# Substitutions in a minibinder against a Sulfurimonas Hpt domain-containing protein

The target is an Hpt domain-containing protein from Sulfurimonas.

Target sequence: MNYLINLKDIADELDFDVEDVEMIMDSFMEESKSNLKQLKIAVESNDIEQITQSSHAIKGSASNILLNDITSAAKEIEDNTREGNSIDYMGKYIKLEKLLQGLIDEE

Starting binder, 68 residues: FEELIEELPDLLQMALNTMDYGYRKNKAAGPPGRLSEAEMLAKLRDFFEDKIVPQMGRKVREYLAANQ

Predicted complex (target, then binder):
Amino acid sequence: MNYLINLKDIADELDFDVEDVEMIMDSFMEESKSNLKQLKIAVESNDIEQITQSSHAIKGSASNILLNDITSAAKEIEDNTREGNSIDYMGKYIKLEKLLQGLIDEE
Amino acid sequence: FEELIEELPDLLQMALNTMDYGYRKNKAAGPPGRLSEAEMLAKLRDFFEDKIVPQMGRKVREYLAANQ
Repeated sequence: MNYLINLKDIADELDFDVEDVEMIMDSFMEESKSNLKQLKIAVESNDIEQITQSSHAIKGSASNILLNDITSAAKEIEDNTREGNSIDYMGKYIKLEKLLQGLIDEE
Repeated sequence: FEELIEELPDLLQMALNTMDYGYRKNKAAGPPGRLSEAEMLAKLRDFFEDKIVPQMGRKVREYLAANQ
């Protein structure tokens, strides 16, 4: 997987080798695609508990590898569901999806 | 200890997911690049012991220092 972010910087911050970070990023992308799919379904069905759980999972994994924009976007969704707020969750999902797609080199 | 209660399980979960991913990817690899089962398990053990365990210790030490 060709990433559009500097894995060396992440490796230095976490005191990991670049090979370690690449493996972590690959695993994160697989996990996040699954969580994002579940998040979309939950938003479409207004399943607030599942929205919270799916966004929390993305937030936690993104935070561990210092993906700050993704962490903040996922945190916003999670926090609003926990506070009982009625916001445009589909719009927030779309923002999060675009941030995740932005990590990879696509044609 | 509330931050540690969330941060350490999240770090452990990331580590386990990464190790499972690495194991599955190796098993799917073609013979030129595939590690043997023993080699793969040793690599996963080394990753956990050499990288993840020290990171957990660092998080605990940072928390204790911040709460003095």

All structures and outcomes here are computed rather than measured, so real binding may differ.

## Step 1: T18F

T18F: probably a worse binder than the starting design. T18 sits on the binder's first helix, against target M23 and I24. With phenylalanine there, the binder has no reliable predicted placement. A hydrophobic patch might seem to invite a bigger hydrophobic residue, but this spot may only have room for something small. T18 stays.

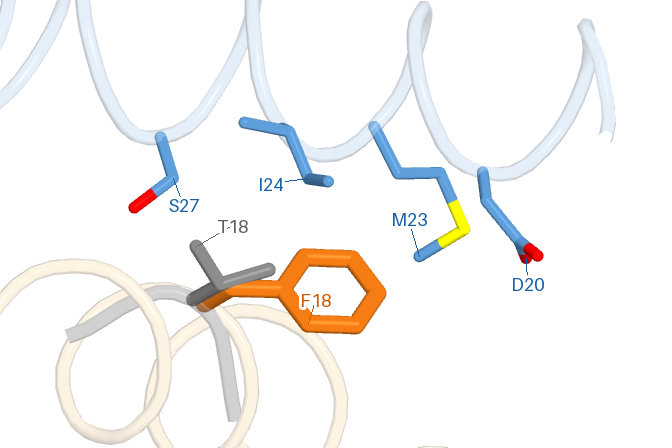
T18F near target D20, M23, I24 and S27, with the old side chain gray, the new one orange and target residues blue. Only one of the repeated predictions is pictured each time, with dashes for its possible hydrogen bonds; only those that persist from model to model count as bonds in the text.

## Step 2: Q55Y

Our calculations indicate that Q55Y favors complex formation with the target. Q55, on the second helix, only grazes target L14. Tyrosine packs against both L14 and F16 and hydrogen bonds to the backbone of target N64. It plausibly fits because its ring covers hydrophobic surface while its hydroxyl can reach a polar partner.

Elsewhere, binder D10 trades its backbone hydrogen bond with target N64 for a hydrogen bond to H56, and binder M14 picks up target I65. This variant becomes the incumbent.

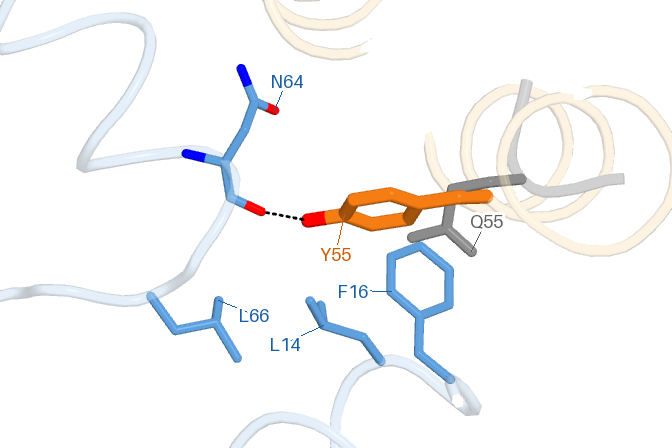
Q55Y with target L14, F16, N64 and L66.

## Step 3: N17Y, Y21L and Y55Q

The N17Y, Y21L, Y55Q variant should bind much less tightly than the incumbent. On the first helix, N17 hydrogen bonds to target S27 and E31, while Y21 lies across target D26, S27 and E30. Replacing both and undoing Y55 leaves no dependable modelled complex. Step 2 suggests that the reversion costs something, but we can't divide up the loss. All three are discarded.

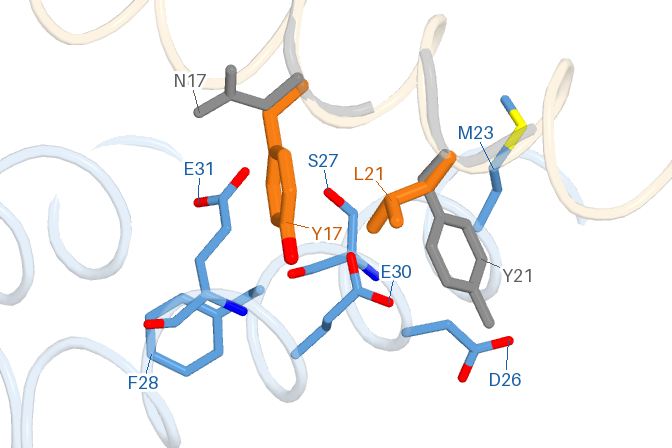
N17Y and Y21L, with the variant laid onto the earlier design's pose, near target M23, D26, S27, F28, E30 and E31.

## Step 4: G22A

G22A: probably a weaker binder than the incumbent. G22, on the first helix, makes only glancing contact with target M23, and alanine's methyl group packs against it. However, binder D10 leaves target H56 and G60 and regains its backbone bond to N64, while binder M14 loses target I65. Alanine usually suits a helix, so the cost may come from a shift in how this particular design sits. Glycine stays.

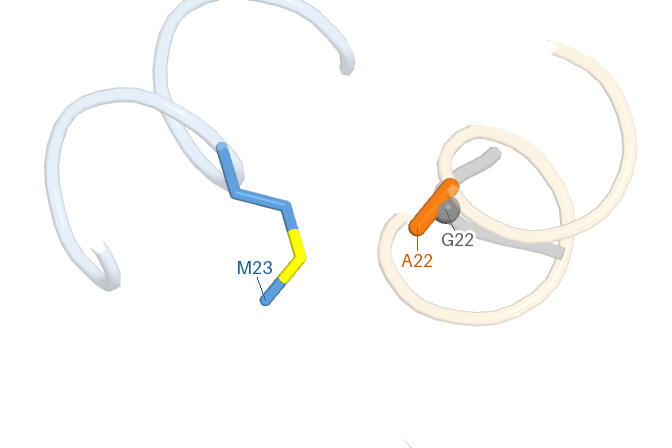
G22A beside target M23.

## Step 5: L11P, N17L and G22E

The calculations indicate that L11P, N17L and G22E together disfavor complex formation. Proline gives up L11's packing on target N64 and could distort the first helix. L17 keeps the backbone hydrogen bond to target S27 but loses E31. E22 packs against target M23 while bringing a negative charge close to D26.

Binder R58 gains a salt bridge to target D15, but binder D10 and M14 lose the same contacts as in step 4. Any of the three substitutions could contribute, and none is kept.

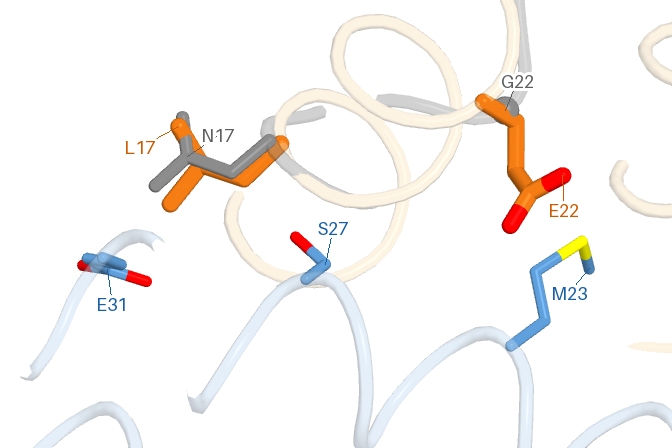
N17L and G22E with target M23, S27 and E31.

## Step 6: D50N, K51R and E62A

This triple variant should bind more tightly than the incumbent. All three positions are on the second helix, but only 51 holds a steady contact with the target. K51 packs against target F16 and forms salt bridges with D17 and D20. Arginine keeps all of that and also packs against D20.

Its broad guanidinium group is a natural partner for neighboring carboxylates. However, D50N and E62A each remove a negative charge, which could also help against an acidic surface, so arginine can't take sole credit. All three carry forward into the new incumbent.

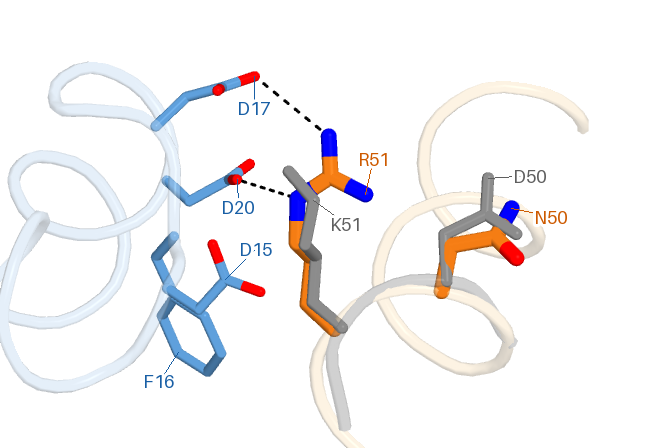
K51R and D50N near target D15, F16, D17 and D20.

## Step 7: K59E

K59E: probably a much worse binder. Binder K59, on the second helix, hydrogen bonds to target N64, whereas glutamate finds no lasting partner. Binder E6 also loses its salt bridge to the target's own K59, and binder M14 loses target S61. E6 moves away from like-charged target E78 and binder D10 regains its backbone bond to N64, evidently without making up the difference. The lost lysine bond and the charge reversal may both matter. The incumbent keeps K59.

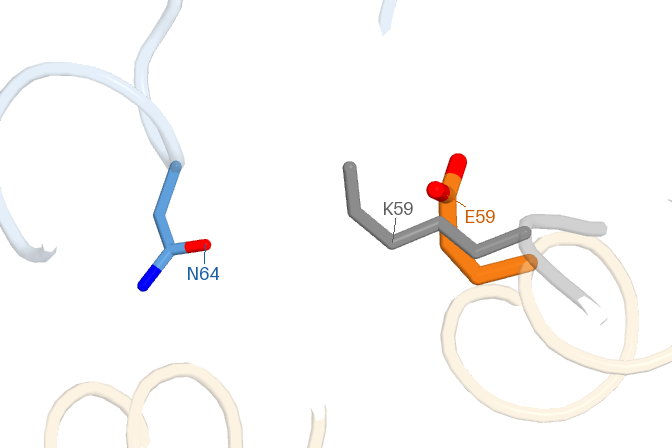
Binder K59E beside target N64.

## Step 8: Y21V, K25L and K59N

By our calculations, combining Y21V, K25L and K59N strongly disfavors complex formation. These replace the ring lying over target D26, S27 and E30, the lysine that forms a salt bridge with D26, and the lysine that bonds to N64. No trustworthy placement emerges for the variant. Two positive charges and a broad packing surface go at once, so no single cause stands out. The incumbent is unchanged.

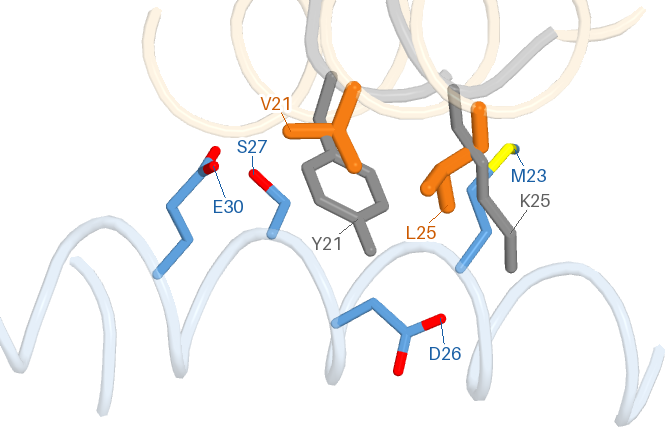
Y21V and K25L near target M23, D26, S27 and E30.

## Step 9: Y55R

The Y55R variant should bind far less tightly than the incumbent. Tyrosine packs against target L14 and F16 and bonds to the N64 backbone, but with arginine the binding arrangement becomes uncertain. Although there are acidic target residues nearby, the immediate packing partners are hydrophobic, and a flexible, charged side chain probably serves them less well than a ring. Y55 stays.

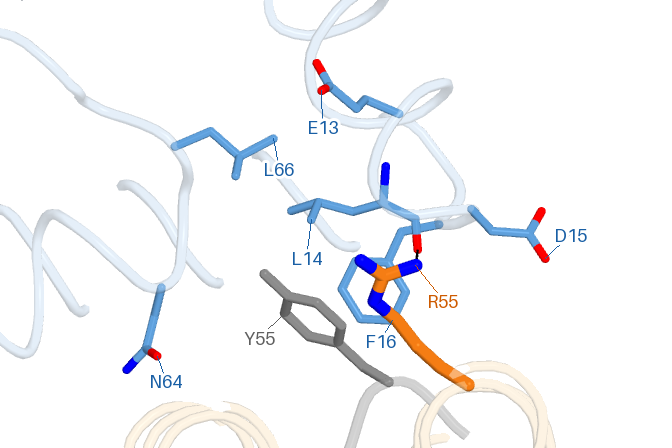
Y55R among target E13, L14, D15, F16, N64 and L66.

## Step 10: Y21H

Y21H: probably a far weaker binder. Histidine packs against the same target residues as tyrosine, D26, S27 and E30, so the local contacts don't explain the drop. Farther away, binder D10 loses its bond to target H56, and binder E6 parts from target K59 and E78. Perhaps the larger ring helps seat the whole first helix. Tyrosine is retained.

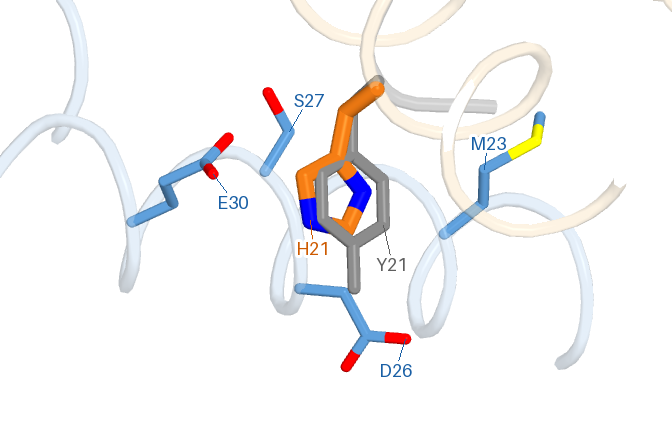
Y21H against target M23, D26, S27 and E30.

## Step 11: R24V

The calculations show R24V strongly disfavoring complex formation. R24 reaches from the first helix to form a salt bridge with target E30. Valine is short and uncharged and makes no steady contact. Binder M14 also loses target S61, and binder E6 moves away from target E78. The missing salt bridge is the simplest explanation, though valine is also a poor helix former. R24 stays.

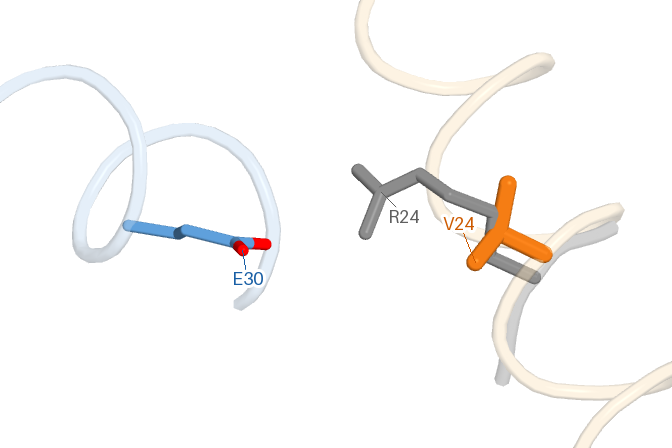
R24V near target E30.

## Step 12: E2P

The E2P variant should bind more tightly than the incumbent. Neither residue has a steady target contact, so the interface offers no direct explanation. Proline is often comfortable at the very start of a helix, and the substitution removes another negative charge, but both reasons are conjecture. E2P joins the incumbent.

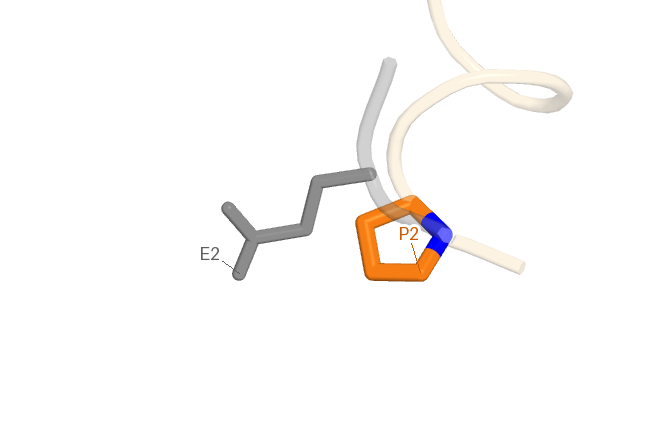
E2P, with no target residue close enough to draw.

## Step 13: G22A

G22A on this background: probably a neutral change. Alanine again turns glycine's slight touch on target M23 into packing. This time the other contacts hold, unlike in step 4, which suggests that the effect depends on the rest of the binder. The added packing brings no predicted gain, and G22 remains.

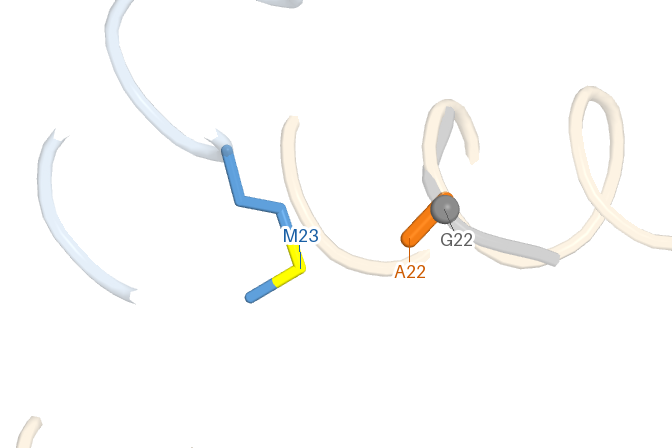
G22A next to target M23.

## Step 14: K27Q

Our calculations put K27Q at about neutral for complex formation. Neither lysine nor glutamine at this first-helix position engages the target steadily. A positive charge is lost at no evident cost, so net charge alone seems a poor guide. The incumbent keeps K27.

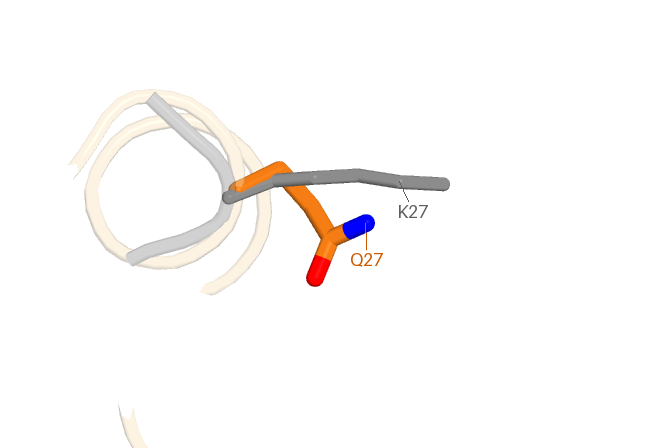
K27Q, with no target residue within drawing range.

## Step 15: P9S

The P9S variant should bind about as well as the incumbent. Position 9, in the first helix, has no steady target contact with either residue. Elsewhere, binder Y55 adds packing on target N64, while the binder loses E6's salt bridge to target K59, N17's hydrogen bond to target E31 and I52's packing on target F16. Those contacts may be dispensable, or the changes may offset each other. P9 stays.

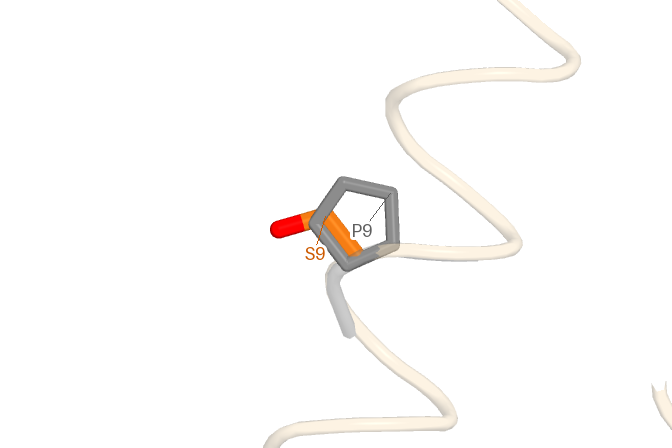
P9S, with no target residue near enough to show.

## Step 16: D10S, Y21H and Y55R

D10S, Y21H and Y55R together: probably a much worse binder. S10 swaps aspartate's contacts with target H56 and G60 for hydrogen bonds to N64. H21 keeps its packing and adds a hydrogen bond to target E30. R55 packs against target L14 and F16, bonding to the backbone of L14 instead of N64. Binder R58 gains a salt bridge to target D15, while binder E6 leaves target H56 and E78 and binder L11 leaves target N64.

The new bonds look attractive, but Y21H and Y55R each carried a large predicted penalty alone, and they likely do here too. D10S can't be judged separately. None is kept.

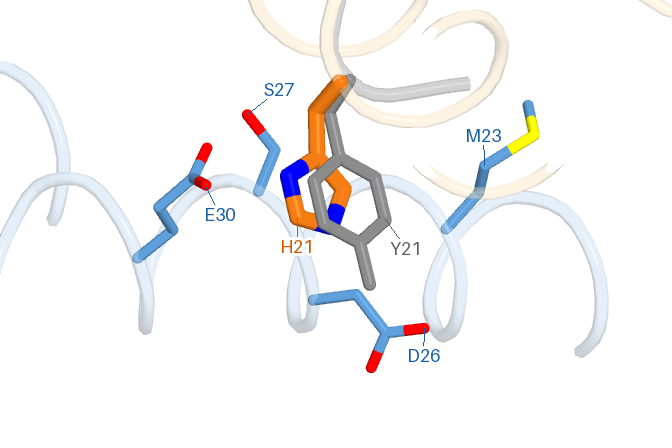
Y21H with target M23, D26, S27 and E30.

## What this target wants from a binder

The best design overall is the incumbent from step 12, carrying E2P, D50N, K51R, Q55Y and E62A. It is predicted to bind far better than the starting design, with a confidently modelled interface.

Final sequence: FPELIEELPDLLQMALNTMDYGYRKNKAAGPPGRLSEAEMLAKLRDFFENRIVPYMGRKVRAYLAANQ

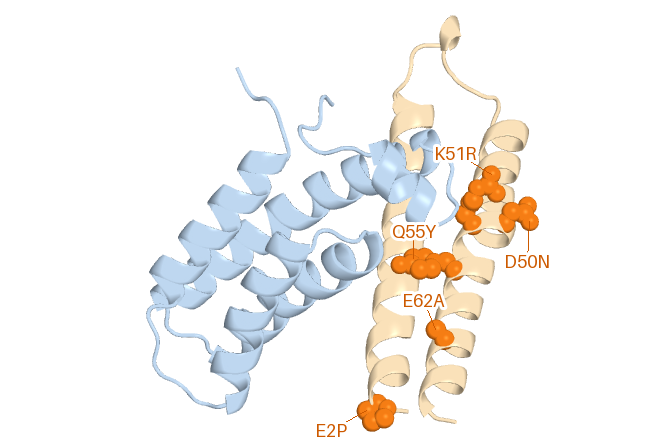
The whole final complex, with the target pale blue, the binder pale orange and side chains that differ from the start as orange spheres.

The predictions favor hydrophobic packing bordered by complementary charge. Binder M14, T18 and F47 gather around target I24, with M14 extending to I65 and the other two to M23. Of these, only 18 was varied, and small threonine is preferred to phenylalanine. Tyrosine is favored at 55, covering target L14 and F16 and bonding to the N64 backbone, and at 21, lying across target D26, S27 and E30.

Around that packing, the predictions favor long, basic binder side chains: R24 for target E30, K59 for target N64, and R51 for target D17 and D20, although R51 only arrived alongside other substitutions. Binder D10 and N17 add hydrogen bonds to target H56 and E31, but neither was varied alone.

The substitutions to avoid, on these predictions, are phenylalanine at 18, histidine at 21, valine at 24, arginine at 55 and glutamate at 59. Extra contacts do not guarantee tighter predicted binding, as alanine at 22 shows, and proline at 2 is favored without any steady target contact.